Interviewer: A tryptophan on a strand of Angustibacter cysteine dioxygenase, our target, lies against a nanobody's CDR3 loop. Both chains are numbered sequentially.

The target is: MTLIASRPTTDDGRRLLTTHELALVVRRVASEPRRWRPHVSRAADAHEVQLSGPVGVEVWLRNWLPAQQQSLHDDGALAAFAVVEGTLTEVRDDDVLGSWATVLQAPAVRVAERGLAYGLRNDHGRPAVTIHAYAPGLSSRLSADAAREGLSTTA

The starting nanobody is: DVQLQESGGGSVQAGGSLTLSCTASGLVFRINSMGWYRQAPGKERELIATILSNGLTVYKDSVQGRFIITRDNTGDNTKSTVTLQMNRLKPEDTAVYYCNTALRYKVEDTWGQGTRVTVSS

In silico complex, binder last:
């Protein structure tokens, strides 16, 4: 007899993706350079670019110039990312295992469950590029929260 | 866009306590981590405490047991207040304290303007 655990759902009852499924989204986008390579930039004002993704999944490309970093955080969502160019250092923190760092090179893929802290930094002297996926998407969540609170989303 | 506003800085004698507050405005708060950094004169900015979206906390060893980070998520999903209770303050805690959040759509963190804390002997 095989037991299948129930998957968590969103507040509106939609089924949440698993870490495995989110990693597959990231791997697919990473394996299709035509979707992301045009957005790669080494300019000083390089910025994040949102890419198309499956329903309920936000996908982003990030350009990492040398010395850029994102502090230890969680995303408030399931997250996965792939290093598609260059090298980054990932820092993780765990109540039991302590803190550790891992050097990630293309084509590394990582996942972060809701509530797990990680940070990324480019301390390797060369530009790097990552593709990130998040579930649920942020703008869908913000619209639902604003509607529930009765707030206007107009600036 | 998220804006962060710190308050509560000031001067205190060694052994004293201060409470810092950071209010985040904008629509993205109960689902983001928030943290405190400090920068002493002539030193690099350092992370001292983070509170995660699920309420778990991470502290730098030098402040563990003395500093307590908490978050108030009551009622209003468009605002969040994070508090840093600093106890048994030492002269080496003198610094400008910054609150911070890391947003998933940005590489670089979002920072407040800073609030100065001075601890006298």
């Amino acid at each position: 007899m095989t037991l299948i655990a129930s998957r968590p759902t969103t507040d509106d009852g939609r089924r949440l993706l698993t870490t495995h499924e989110l990693a597959l989204v990231v791997r697919r986008v990473a394996s299709e350079p035509r979707r992301w390579r045009p957005h790669v930039s080494r300019a000083a004002d390089a910025h994040e670019v949102q890419l198309s993704g499956p329903v309920g999944v936000e996908v982003w490309l990030r350009n990492w110039l040398p010395a850029q970093q994102q502090s230890l955080h969680d995303d408030g969502a399931l997250a996965a990312f792939a290093v598609v160019e260059g090298t980054l250092t990932e820092v993780r923190d765990d109540d039991v295992l302590g803190s550790w760092a891992t050097v990630l090179q293309a084509p590394a893929v990582r996942v972060a469950e809701r509530g797990l802290a990680y940070g990324l930094r480019n301390d390797h002297g060369r530009p790097a590029v990552t593709i990130h996926a998040y579930a649920p998407g942020l703008s869908s969540r913000l619209s639902a929260d604003a509607a529930r609170e009765g707030l206007s989303t107009t600036a | 866009d998220v804006q962060l506003q710190e308050s509560g800085g000031g001067s205190v004698q060694a052994g004293g306590s201060l409470t810092l507050s950071c209010t985040a405005s904008g629509l993205v708060f109960r689902i983001n981590s928030m943290g405190w950094y400090r920068q002493a004169p002539g030193k690099e900015r350092e992370l001292i405490a983070t509170i995660l979206s699920n309420g778990l906390t991470v502290y730098k060893d030098s402040v563990q047991g003395r500093f307590i980070i908490t978050r108030d998520n009551t009622g209003d999903n468009t605002k969040s207040t994070v508090t840093l209770q600093m106890n048994r303050l030492k002269p080496e805690d003198t610094a400008v304290y910054y609150c911070n959040t890391a947003l998933r759509y940005k590489v670089e963190d979002t920072w407040g303007q800073g609030t100065r804390v001075t601890v006298s002997s």

How much is known?

Designer: Every structure and binding effect here is computed rather than measured, so treat each as a plausible guess.

Interviewer: The first mutation is Val107Asn, in the binder's CDR3.

Designer: Valine rests against the target's Glu48, Arg62, Trp64 and Gln68. Asparagine underperforms in silico. No reliable pose emerges, leaving the cause unclear.

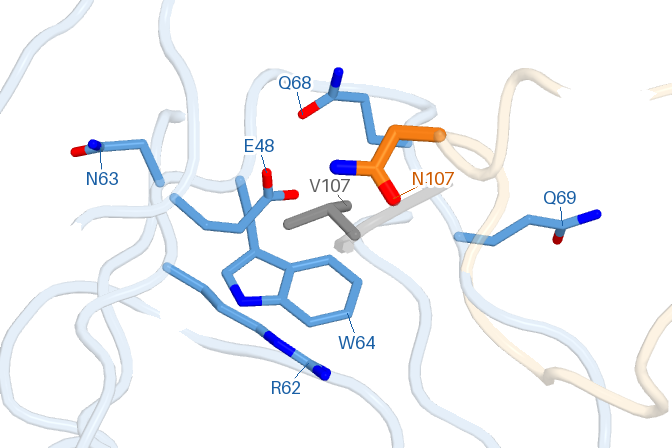
Val107Asn on the earlier pose, old side chain gray and new orange, with target residues including Trp64 in blue. Throughout, dashed lines are the polar contacts of just the one model drawn; the text goes by what most predictions agree on, which may be fewer bonds.

Interviewer: What about Ile31His, in CDR1?

Designer: Isoleucine touches the target's Leu138 and Arg141. The calculation rates histidine about equally, so isoleucine stays. Histidine hydrogen-bonds to target Arg141 and Asp145, perhaps just offsetting lost hydrophobic contact.

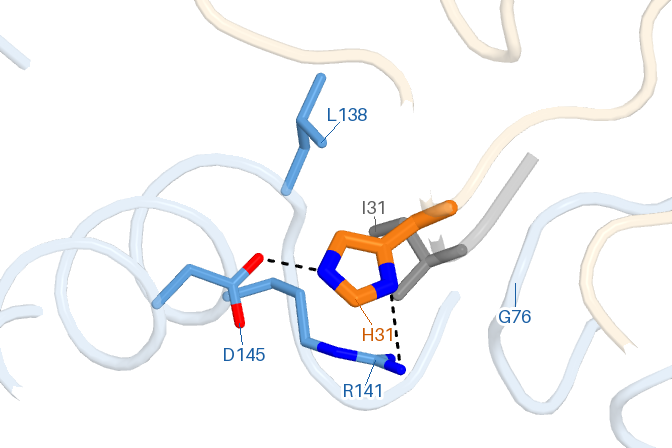
Ile31His with target Leu138, Arg141 and Asp145.

Interviewer: And Val107Ser?

Designer: Besides its packing, valine makes a backbone hydrogen bond to target Glu48. The serine variant is more likely to bind, by the model, and becomes the working design. Serine still touches target Trp64, hydrogen-bonds to Asn63's backbone and pairs backbones with Gln69. Its small size probably lets the loop settle against these strands.

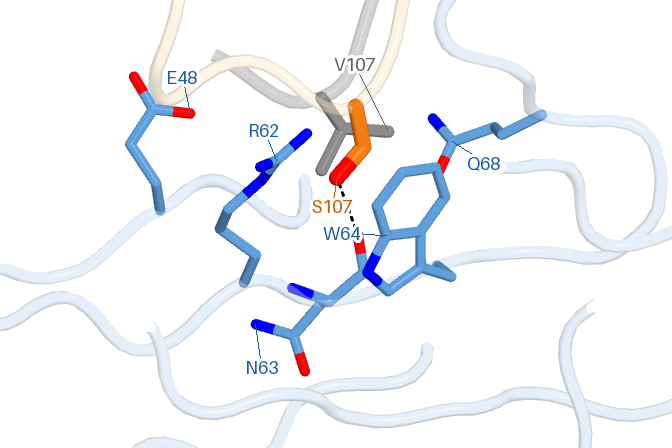
Val107Ser with target Glu48, Asn63 and Trp64.

Interviewer: How does Asp109Glu fare, also in CDR3?

Designer: Aspartate touches target Gln70 and hydrogen-bonds to Ser71's side chain and backbone. Glutamate is strongly disfavored by the calculation. Its pose is uncertain, but with the charge unchanged, the extra length may spoil those bonds.

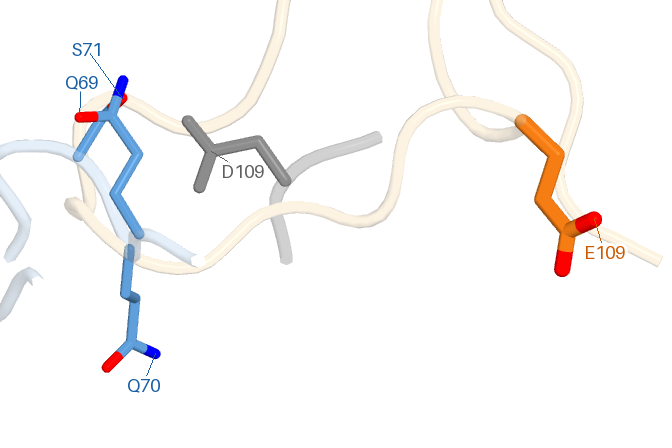
Asp109Glu on the earlier pose, with target Gln69, Gln70 and Ser71.

Interviewer: Next is Leu56Lys, in CDR2.

Designer: Leucine has no lasting contact with the target. Lysine outperforms it in silico and joins the working design. It forms a salt bridge with target Asp95, suggesting that a long, positive side chain suits this acidic loop.

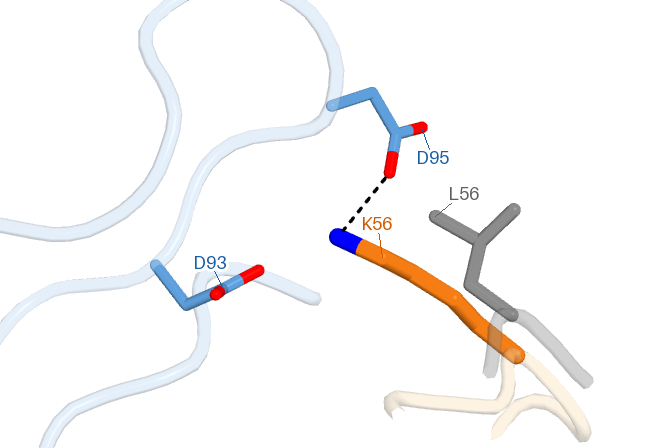
Leu56Lys with target Asp93 and Asp95.

Interviewer: What happens with Ser107Asp?

Designer: Serine engages target Asn63, Trp64 and Gln69. By the model, aspartate makes binding much less likely. The nanobody sits differently, and residue 107 has no stable partner. A larger, negative group may be unwelcome near target Glu48.

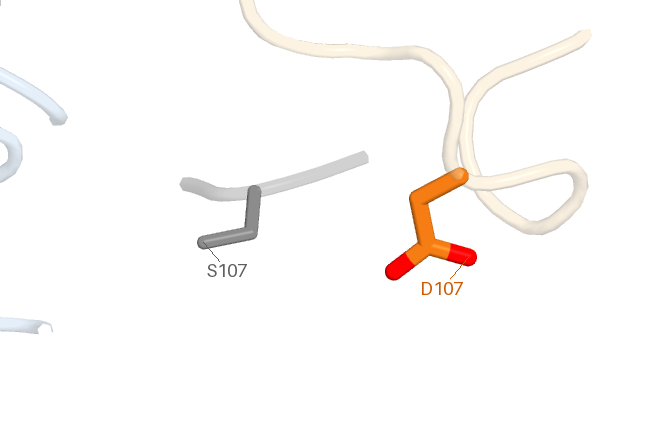
Ser107Asp, with the old binder laid onto the new pose and no target residue close enough to draw.

Interviewer: And Phe29Ser, in CDR1?

Designer: Phenylalanine makes no consistent target contact. The calculation strongly favors serine, which is carried forward. It only grazes target Leu142, while binder Lys56 gains contacts with target Asp93's backbone and Ala117. The local contact doesn't explain so large a gain, so the effect may be indirect.

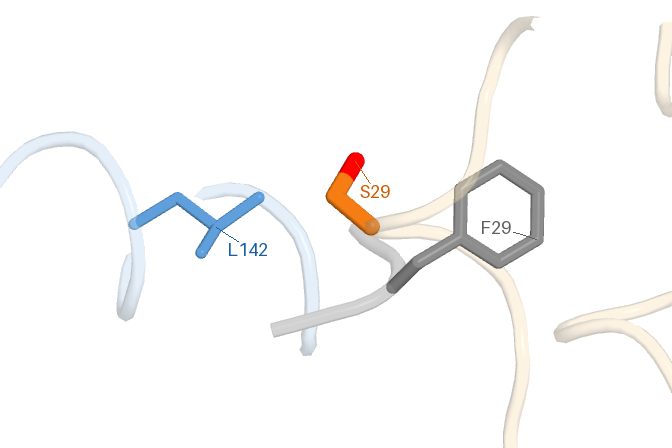
Phe29Ser with target Leu142.

Interviewer: This round brings Ser107Val.

Designer: Serine still bonds to the backbone of target Asn63. Restoring valine underperforms badly in silico. It touches target His47, Glu48, Arg62 and Trp64 and keeps the Gln69 pairing, but loses the Asn63 bond. Branching and the missing hydroxyl probably both matter.

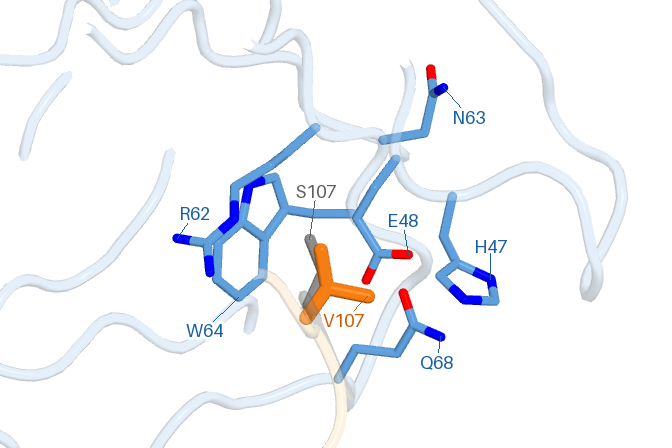
Ser107Val with target His47, Glu48, Asn63 and Trp64.

Interviewer: What of Ser107Tyr?

Designer: It replaces the same serine beside target Asn63 and Trp64, and the variant is far less likely to bind, by the model. Tyrosine spreads across neighbors including target His47 and Gln68, and bonds to Ala46's backbone instead. Binder Ser33, Asn54 and Lys56 lose contacts, suggesting that the ring displaces the other loops.

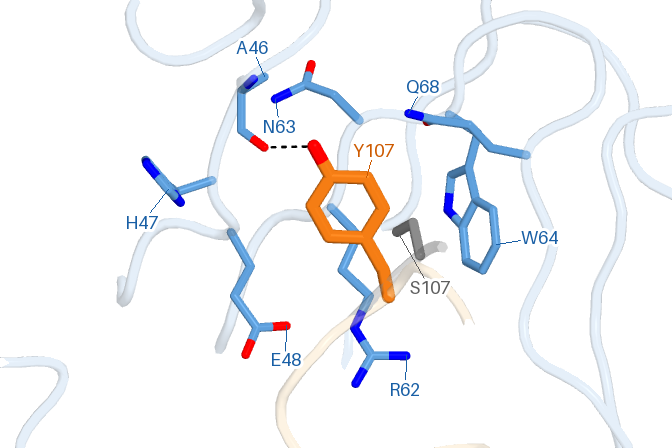
Ser107Tyr with target Ala46, His47, Trp64 and Gln68.

Interviewer: And Ser107Asp, now that the binder carries Ser29?

Designer: Serine's target partners remain Asn63, Trp64 and Gln69. The calculation heavily disfavors the mutation. Aspartate forms a salt bridge with target Arg62 but lies near negative Glu48. That bridge apparently cannot repay the repulsion and the lost hydrogen bonds.

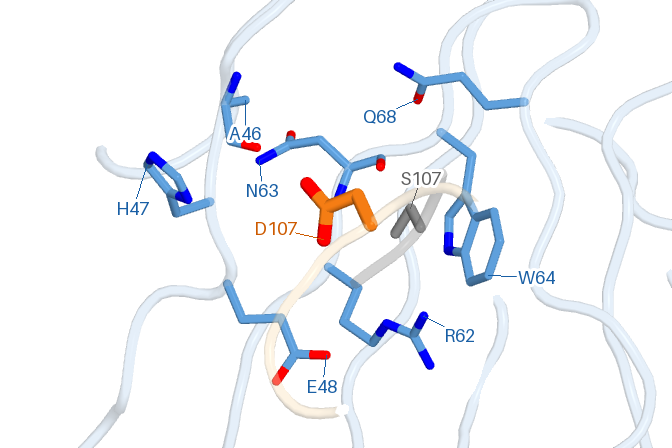
Ser107Asp with target His47, Glu48 and Arg62.

Interviewer: How about Ser33Gln, in CDR1?

Designer: This serine leans on target His73 and hydrogen-bonds to Leu72's backbone. Glutamine underperforms in silico. It keeps the His73 contact but loses the bond, and other contacts rearrange. It is probably too long for so close a partner.

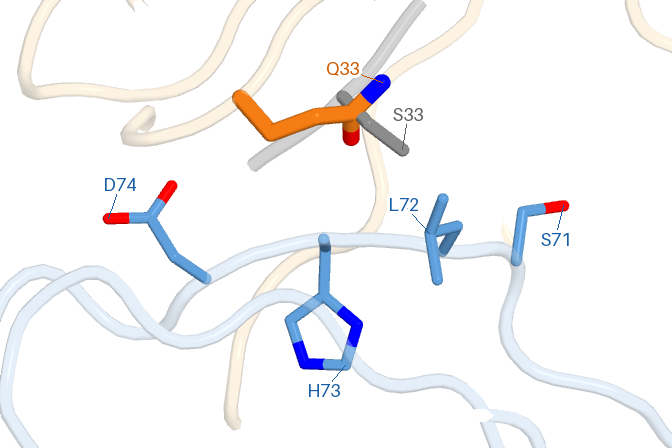
Ser33Gln with target Leu72 and His73.

Interviewer: And Asn32Asp, next door?

Designer: Asparagine also lies against target His73. By the model, binding is about as likely either way, so the working design stands. Aspartate keeps that contact, and its nearness to negative target Asp75 seems to cost little.

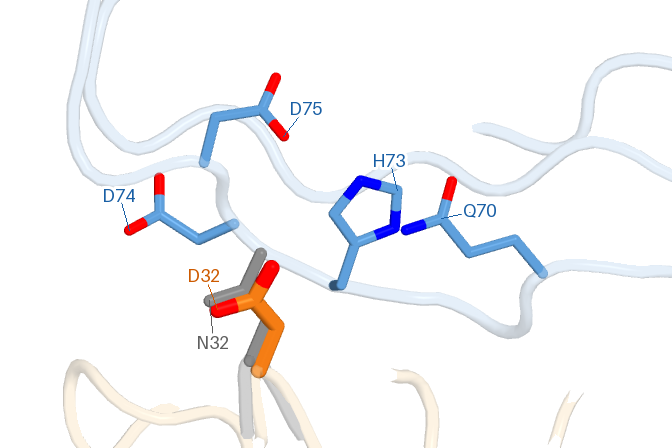
Asn32Asp with target His73 and Asp75.

Interviewer: What does Ser107Arg do?

Designer: Serine sits against target Trp64, bonded to Asn63 and Gln69. Arginine is sharply disfavored by the calculation. It bonds to the backbones of target Ala46 and Asn63 but gives up Trp64 and Gln69. Reaching Asn63 appears insufficient when the side chain is bulky.

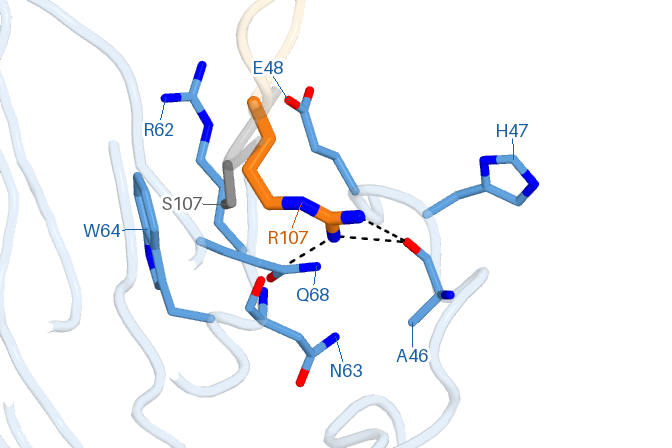
Ser107Arg with target Ala46, Glu48, Asn63 and Trp64.

Interviewer: And Ser107Ala?

Designer: That removes the hydroxyl bonded to target Asn63. The variant is less likely to bind, by the model. Alanine preserves the contacts with target Trp64 and Gln69, and falls less than the larger replacements for serine, suggesting that smallness and the hydroxyl each contribute.

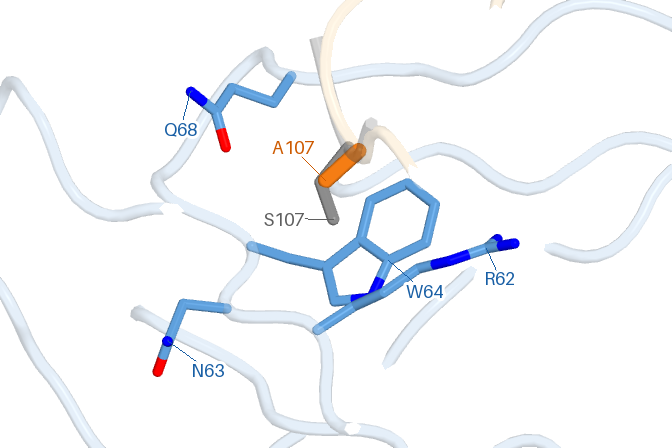
Ser107Ala with target Asn63 and Trp64.

Interviewer: What about Asp109Ala?

Designer: Aspartate now hydrogen-bonds to target Gln69 and Ser71 and touches Gln70. In silico, alanine underperforms. Only the backbone pairing with Gln69 survives. Taken with glutamate, this suggests that the site needs polar atoms at aspartate's reach.

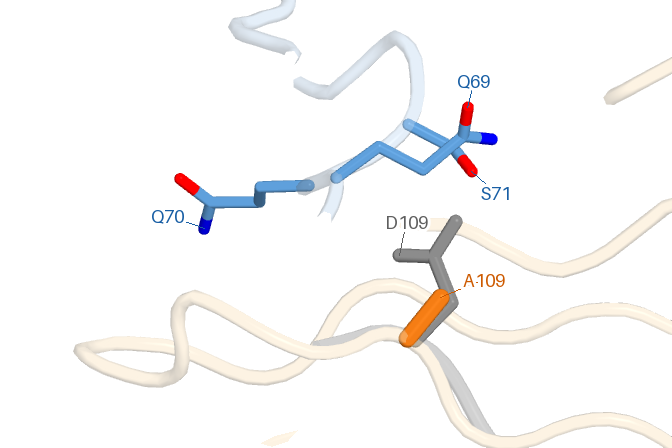
Asp109Ala with target Gln69, Gln70 and Ser71.

Interviewer: Which design comes out best overall?

Designer: The one carrying Phe29Ser, Leu56Lys and Val107Ser. By the model, it is far more likely to bind than the starting nanobody, and its interface is confidently predicted.

Its sequence is: DVQLQESGGGSVQAGGSLTLSCTASGLVSRINSMGWYRQAPGKERELIATILSNGKTVYKDSVQGRFIITRDNTGDNTKSTVTLQMNRLKPEDTAVYYCNTALRYKSEDTWGQGTRVTVSS

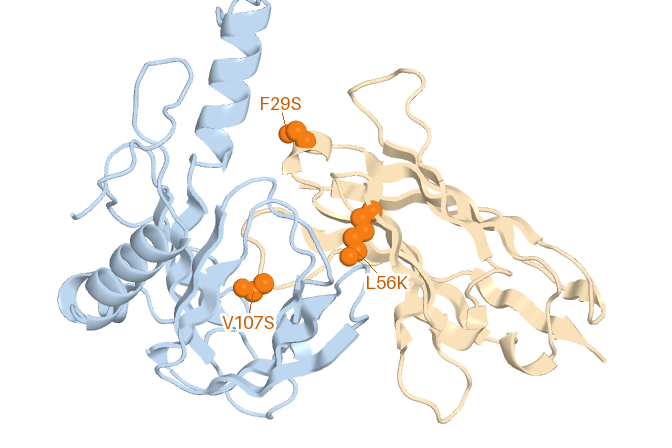
The final complex, target pale blue and binder pale orange, with the Phe29Ser, Leu56Lys and Val107Ser side chains as orange spheres.

Interviewer: So what does this target want from a binder?

Designer: The predictions favor short polar side chains that reach the target's backbone: binder Ser107 to Asn63, Asp109 to Ser71, and Ser33 to Leu72. They also favor a positive Lys56 facing target Asp93 and Asp95, and serine over phenylalanine at binder position 29, for unclear reasons. Binder Tyr105 supplies aromatic packing against target Trp60, Tyr134 and Leu138, though no round tests it.

They disfavor bulk or charge at binder position 107, glutamine's extra length at 33, and either lengthening or trimming Asp109. New contacts alone are no guide, especially when they come at the expense of those close hydrogen bonds.